A phenylalanine on a loop stands out at this binding site, offering an aromatic ring beside a sheet dotted with charged side chains. It belongs to the target, a Staphylococcus protein of the immunodominant staphylococcal antigen IsaB family.

Target sequence: KKWGHGEGGASGASTQGTTDLKAQTPWYSYEGYTTYDPSFTQDYNFVRALKYDNVSIDGYKVDTDAKKEFDHNKKVYDTTVEFNSDNEVVQITFFTKPDSVSKATFKKAHASNEITEEGKLGNKDGSYVKYATNDGFYTAFFDQNDRLMEVTIGQ

The starting design is an 89-residue minibinder: QELSKAQAELQERINKLKREARKILKQGIYTSIPYEQLHAISLIEREADQKFEAAKNDAEREAVKKEIGEKLDKRHAEFLRKLEEAARQ

This is the structural model for those sequences.
């Protein structure tokens, strides 16, 4: 049963169904929705599901084999799902409340994943941290107080 | 879910700016600049969505379109300036 965390006996945040077939590696999956509360981003199952490109938000999952082109989107609450011209999902973006998850806390929870890039967002307007996954990327964006406010999964 | 004319027109401007930034990101140089732009556009888009949801009539919707359009114009000018500066490197 896998709503919660995966991982060496942990439980997943969610979700079940076909998720383990996609990874072909340790069984990690996340199936859920975002709540604006950032705390789910600190869940180890979410962190590992990101690494294995196996995160589904509101039934949508980035297709890492899809042509990387933005054609149109769909908005569900604080989540935007972006599609290419073949209606394949190329990116999922969600916002979080910039309060309880700092950059330091996020990096600690995501330490098992590789940072490939960091940078500033203008003149002290915030920053970003980009992480590699097996077949893609995700990027976390932090406000001027270093609080998590946006995550993108995919390119 | 049906958008008003004002909202639909503004959303198309937002989408065009996202496509522009993604073209630059896909080139793999100046990656912080297009990330900054996409993030800024996402924040402006969220503000726009919230204000359109609160608008009660077409006059208010046109006011939201004008206000948000000005923010998009300023942000787009900043994006282009940063790209020009980076290209001179």
């Amino acid at each position: 049963k896998k709503w919660g965390h995966g991982e060496g006996g942990a439980s997943g945040a969610s979700t079940q169904g076909t998720t383990d077939l996609k990874a072909q590696t340790p069984w990690y999956s996340y199936e859920g929705y975002t709540t604006y509360d950032p705390s789910f981003t600190q869940d180890y199952n979410f962190v590992r599901a990101l690494k294995y490109d196996n995160v589904s938000i509101d039934g949508y999952k980035v297709d890492t084999d899809a042509k990387k082109e933005f054609d149109h989107n769909k908005k569900v609450y604080d989540t935007t799902v972006e599609f290419n011209s073949d209606n394949e999902v190329v990116q999922i973006t969600f916002f979080t409340k910039p309060d309880s998850v700092s950059k330091a806390t996020f990096k600690k929870a995501h330490a098992s994943n590789e940072i490939t890039e960091e940078g500033k967002l203008g003149n002290k307007d915030g920053s970003y941290v980009k992480y590699a996954t097996n077949d893609g990327f995700y990027t976390a964006f932090f406000d001027q107080n270093d609080r998590l406010m946006e995550v993108t999964i995919g390119q | 879910q049906e958008l008003s004319k004002a909202q639909a027109e503004l959303q198309e401007r937002i989408n065009k700016l996202k496509r522009e930034a993604r073209k630059i990101l896909k080139q793999g140089i100046y990656t912080s600049i297009p990330y900054e732009q996409l993030h800024a556009i996402s924040l402006i888009e969220r503000e726009a969505d919230q204000k359109f949801e609160a608008a009660k009539n077409d006059a208010e919707r046109e006011a939201v379109k004008k206000e948000i359009g000005e923010k998009l114009d300023k942000r787009h000018a900043e994006f282009l300036r940063k790209l020009e500066e980076a290209a001179r490197q």

The binder's first helix lies against that phenylalanine, F70, while its second crosses the target's strands near F95, F141 and E150. Each variant is made from the baseline, the best design so far, and compared with it. All structures and effects on binding here are computed, not measured.

## N15D

What does N15D do on the first helix? It is expected to hurt binding. The binder's asparagine rests against target F70, whereas the aspartate variant has no reliable predicted placement. A negative charge may be unwelcome beside the ring.

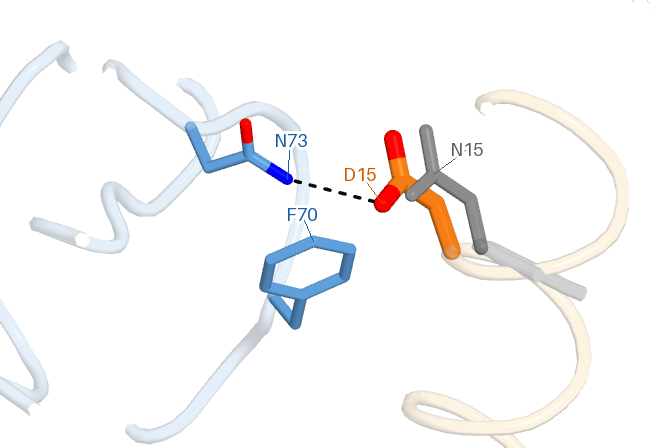
N15D, with the old side chain in gray, the new one in orange, and target F70 and N73 in blue. Here and below, any dashes link polar atoms that lie close in one sampled model; a bond that most other predictions lack is treated as absent in the text.

## N15E

How does the longer acid of N15E fare? This too is a poorer predicted binder. With the asparagine gone from beside target F70, the complex again becomes uncertain. Acids of both lengths fall short, which suggests that charge is the problem.

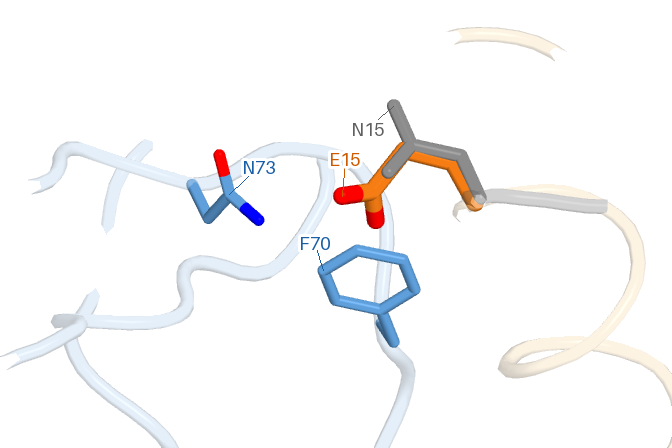
N15E laid onto the baseline's pose, near target F70 and N73.

## R46N

What happens with R46N on the second helix? Predicted binding weakens. The arginine touches target Y36 and F95, hydrogen-bonds to Y36 and forms a salt bridge with D78. The variant cannot be placed with confidence, so asparagine's shorter reach is only a possible explanation.

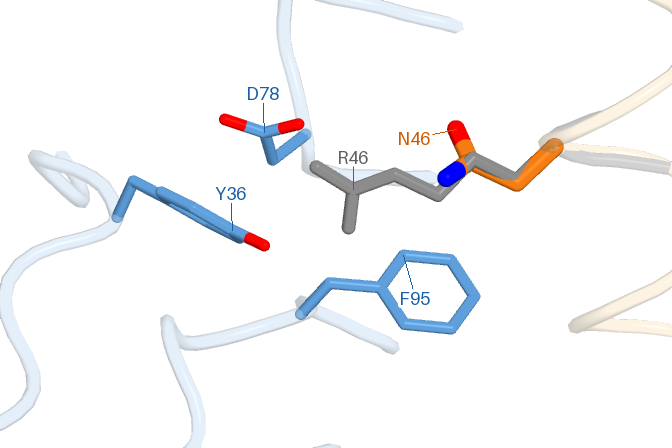
R46N overlaid on the baseline's pose, with target Y36, D78 and F95.

## Y35E

Does trading a ring for an acid, Y35E, matter? Predicted binding stays about level, and the baseline stands. This second-helix tyrosine lies against target Y128, K130 and F141 and hydrogen-bonds to K130. Glutamate keeps the Y128 contact and pairs with K130's charge, perhaps offsetting the lost packing and its closeness to the target's negative E117.

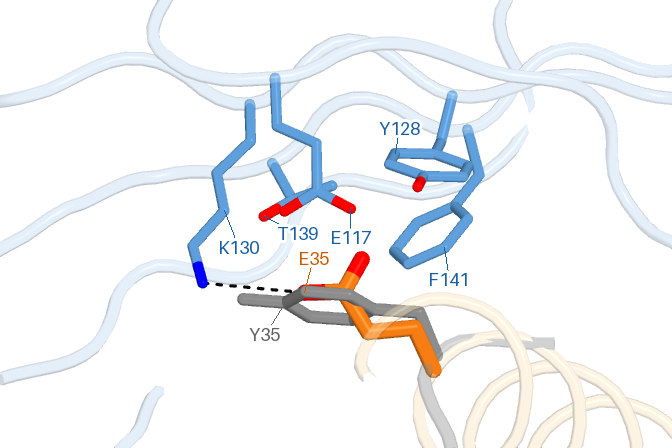
Y35E among target E117, Y128, K130, T139 and F141.

## S42N

What comes of S42N, in the middle of the second helix? It is expected to help greatly. Serine already touches target F95 and hydrogen-bonds to E150; asparagine does both and also packs against E150. The larger amide plausibly fills the space better while remaining a polar partner for the acid.

Elsewhere, binder L43 gains contact with target F95 and binder E45 a hydrogen bond to target N73, while binder R22 loses its bond to target Q91. S42N joins the baseline.

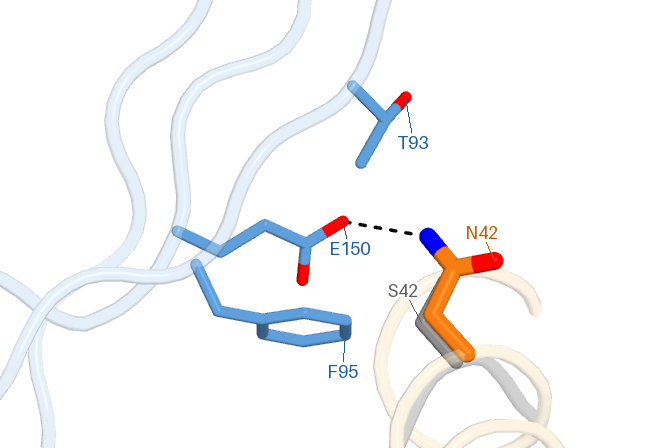
S42N beside target T93, F95 and E150.

## K18L

How does K18L play out on the first helix? The variant is a far poorer predicted binder, with no dependable pose. Lysine does double duty here, leaning on target F70 and forming a salt bridge with E82. Leucine offers hydrocarbon for the ring but nothing for the acid, which probably accounts for the drop.

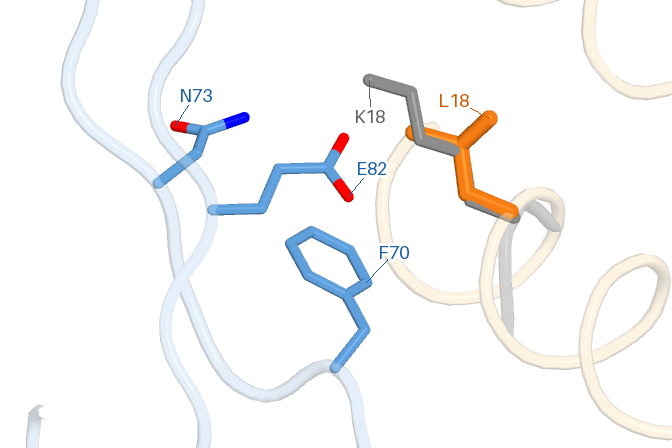
K18L laid onto the baseline's pose, with target F70, N73 and E82.

## K23R+E53A+K74A

What about an edit on each helix, K23R+E53A+K74A? Together they are expected to help, and all three enter the baseline. None of these positions holds a steady contact with the target before or after, and binder R46 even loses its packing with target Y36 and its salt bridge to D78. The contacts don't explain the gain, and no single edit can take the credit.

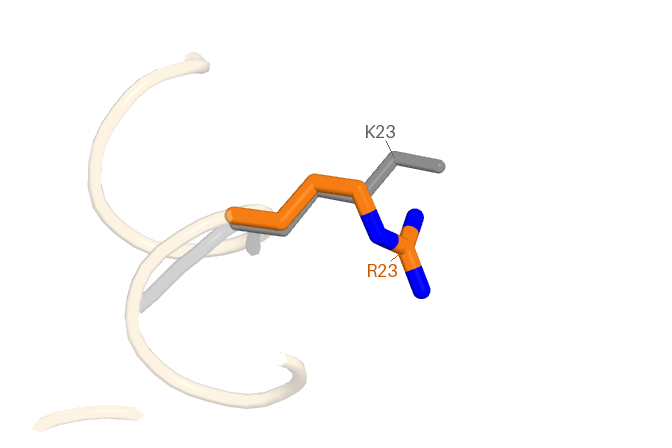
K23R, with no target residue near enough to draw.

## S32A

Does removing a hydroxyl with S32A make a difference? Yes, it is expected to hurt. Serine and alanine both touch target Y128 from the second helix, so the contacts show no cause. The position may simply favor a polar side chain.

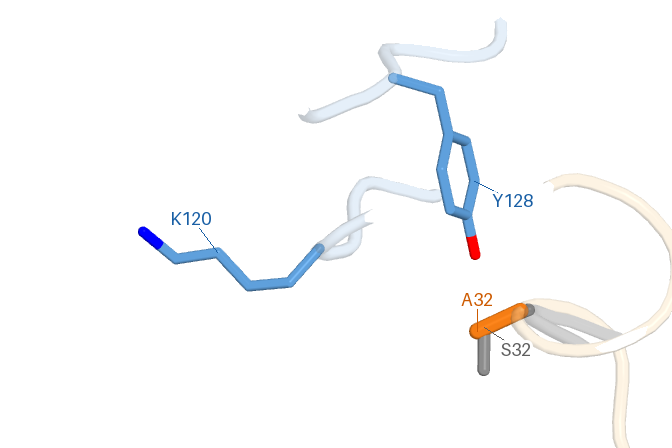
S32A near target K120 and Y128.

## R19V+R22H+E36I

What is the combined effect of R19V+R22H+E36I? The result is a poorer predicted binder. On the first helix, valine still touches target F70 but lacks arginine's hydrogen bonds to the backbone of F70 and D71. Histidine also stays against F70, with a hydrogen bond replacing the salt bridge to target E82.

On the second helix, isoleucine keeps contact with target L121 and adds Y128, but gives up a bond to the G122 backbone. Binder T31 loses its bond to target E117, and binder Y35 its packing with target Y128 and F141, although binder R46 regains its bridge to target D78. Lost polar contacts may contribute, but the edits cannot be judged separately.

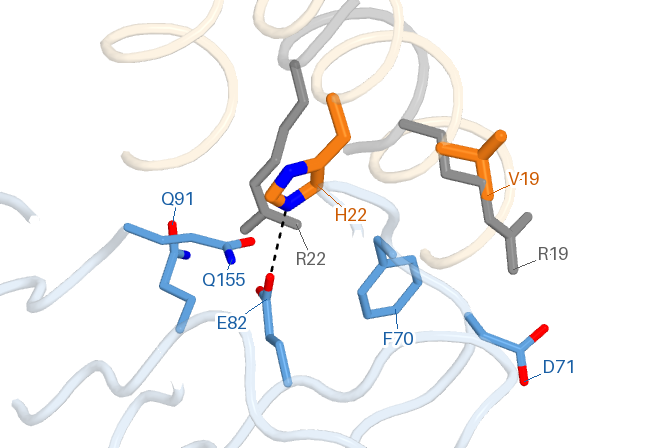
R22H and R19V, with target F70, D71, E82, Q91 and Q155.

## T31P

How does T31P sit early in the second helix? It is expected to make little difference, and the baseline keeps threonine. A hydrogen bond to target E117 gives way to packing against the same residue. Proline is often tolerated near the start of a helix, which may apply here.

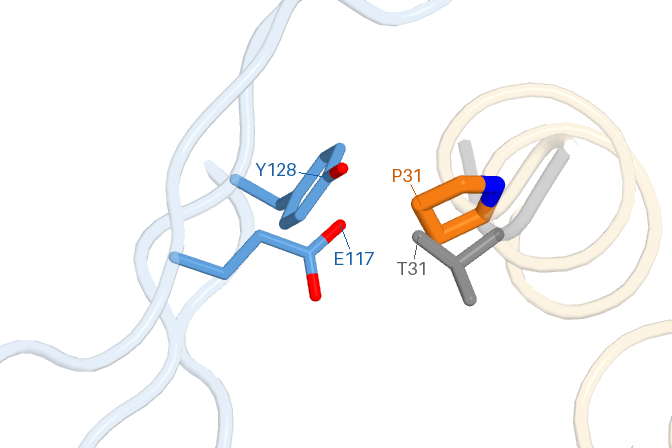
T31P next to target E117 and Y128.

## H39N

What follows from H39N on the second helix? Predicted binding falls sharply. The histidine nestles among target L121, F141, M149 and E150, with a hydrogen bond to E150. No trustworthy pose emerges for the variant. Asparagine can form hydrogen bonds too, but presumably cannot reproduce the ring's fit.

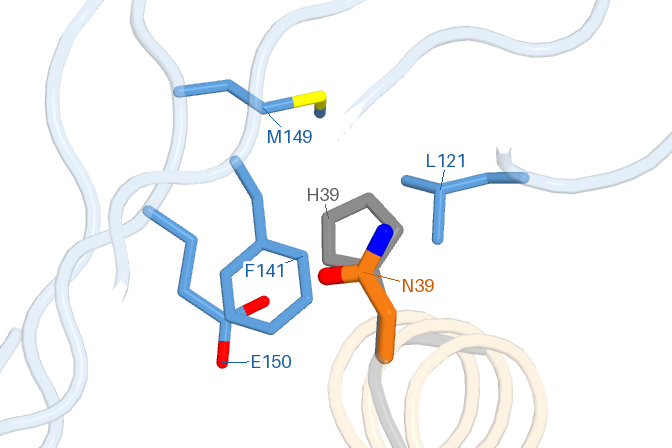
H39N overlaid on the baseline's pose, among target L121, F141, M149 and E150.

## Y35L

How does the purely hydrophobic side chain of Y35L compare? It is expected to hurt. Leucine retains contact with target Y128 but loses F141 and K130. Since glutamate also lost F141 yet held level, the likeliest missing piece is a polar partner for K130.

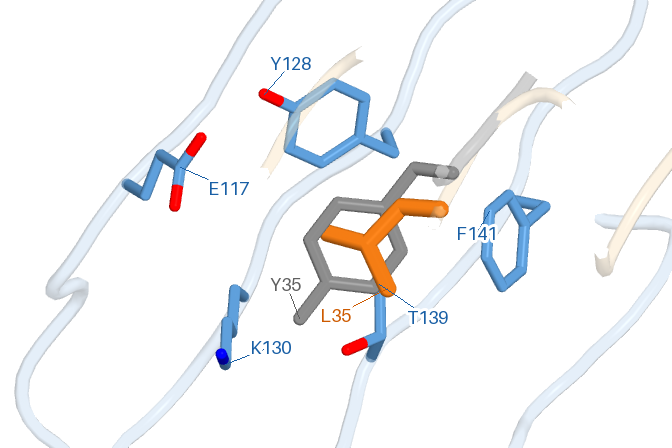
Y35L with target E117, Y128, K130, T139 and F141.

## R46F

What does an aromatic ring bring in R46F? It makes a much poorer predicted binder. In this baseline the arginine's only steady contact is target F95, while phenylalanine touches Y36 and D78 as well. More contact need not be better: a nonpolar ring may cut D78 off from water without compensating its charge. Taken with R46N, this suggests a preference for a long, positive side chain.

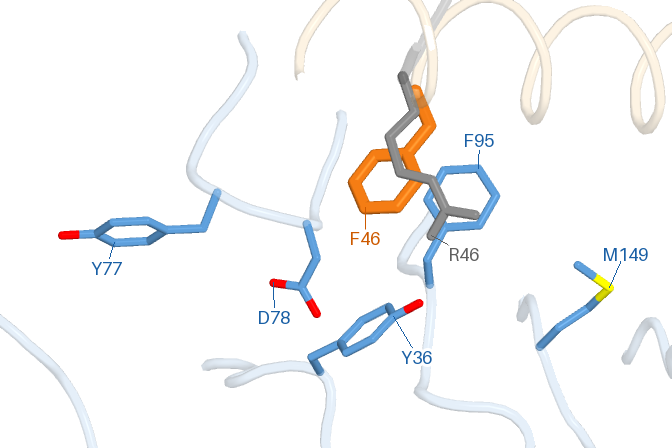
R46F amid target Y36, Y77, D78, F95 and M149.

## H39Y

What if one ring replaces another, as in H39Y? The edit is expected to hurt badly. Tyrosine still meets target F141 and M149, but loses L121 and E150, hydrogen bond included. Contacts shift elsewhere too, with losses at binder R19, S32 and E45 and gains at N15 and R46. With both a smaller and a larger replacement faring poorly, histidine seems to have a size and bonding geometry suited to this spot.

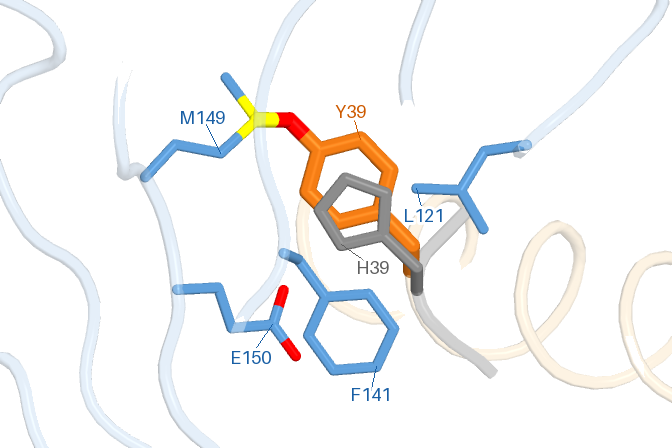
H39Y among target L121, F141, M149 and E150.

## R22K

Does the charge-preserving R22K change anything? It gives a better predicted binder and becomes the baseline. Lysine keeps the packing against target F70 and the salt bridge to E82, and restores the hydrogen bond to Q91. One turn along, binder K26 now rests against target K68. The slimmer tip may fit better between E82 and Q91.

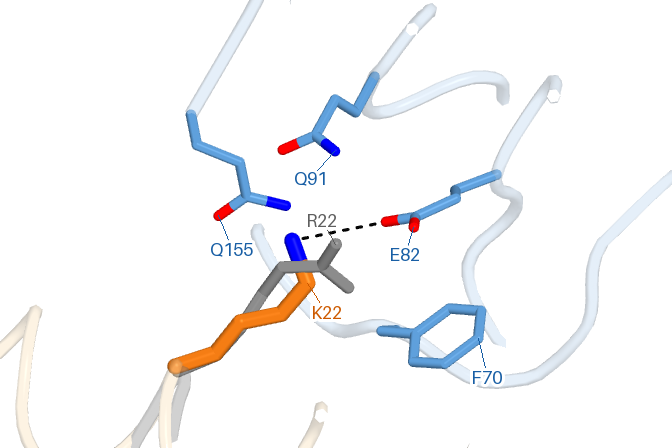
R22K with target F70, E82, Q91 and Q155.

## S32D

Where does adding a charge with S32D lead? Predicted binding is about the same, so serine stays. Aspartate maintains the contact with target Y128, while binder K26 loses its packing with target K68. Set beside S32A, this fits the idea that polarity matters at this position.

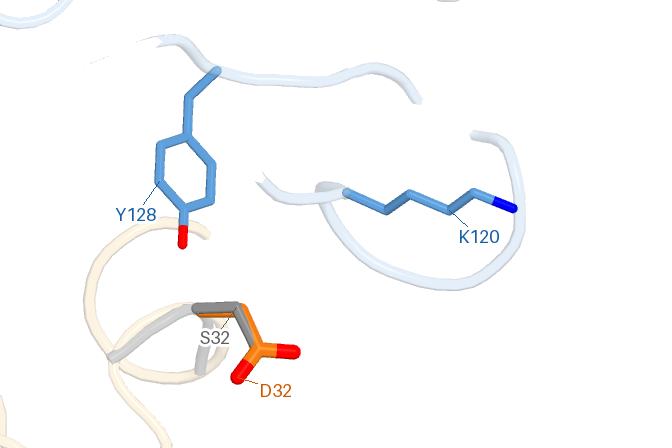
S32D near target K120 and Y128.

## R13Q+R23K+A53E

What happens with R13Q+R23K+A53E, which pairs a new first-helix edit with two reversions? The set is expected to be roughly neutral and is not carried forward. Neither the old nor the new side chains engage the target consistently. Undoing K23R and E53A at no clear cost might point to K74A for the earlier gain, but R13Q clouds the comparison.

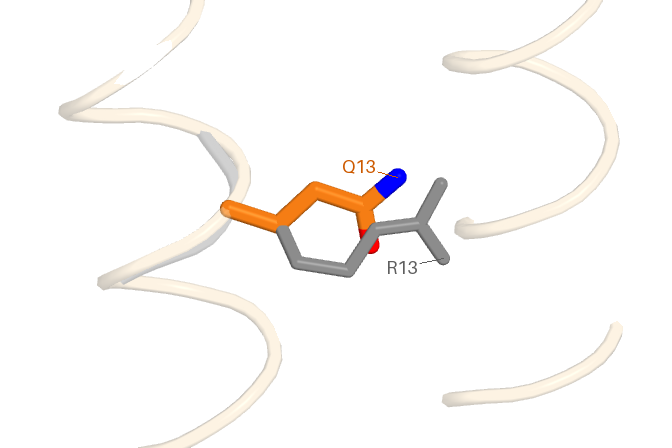
R13Q, with no target residue close enough to show.

## What the target wants

The best design carries R22K+K23R+S42N+E53A+K74A. It is a far better predicted binder than the start, and its interface is modelled with confidence.

Its sequence: QELSKAQAELQERINKLKREAKRILKQGIYTSIPYEQLHAINLIEREADQKFAAAKNDAEREAVKKEIGEKLDARHAEFLRKLEEAARQ

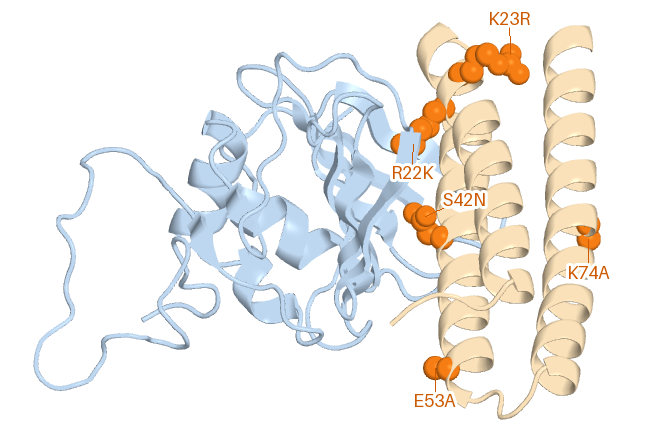
The whole complex, with the target in pale blue, the binder in pale orange and side chains that differ from the start as orange spheres.

On the binder's first helix, the predictions favor surrounding target F70 with a neutral N15 and long, positive side chains at 18, 19 and 22. Lysines at 18 and 22 serve both the ring and target E82, while R19 bonds to the target's backbone.

On the second helix, they favor H39 and N42, which combine packing around target F141, M149 and F95 with hydrogen bonds to E150. Arginine is the best of the residues tried at 46. Position 35 appears to need a partner for target K130, position 32 a polar side chain, and position 31 accepts threonine or proline. Binder E45 and D49 pair with target K75, though neither was edited.

The predictions argue against acids at 15, against replacing H39, and against purely nonpolar side chains at 18, 32, 35 or 46. Because this target's hydrophobic patches sit beside charged groups, the side chains that are modelled to suit it best tend to pack and make a polar contact at once.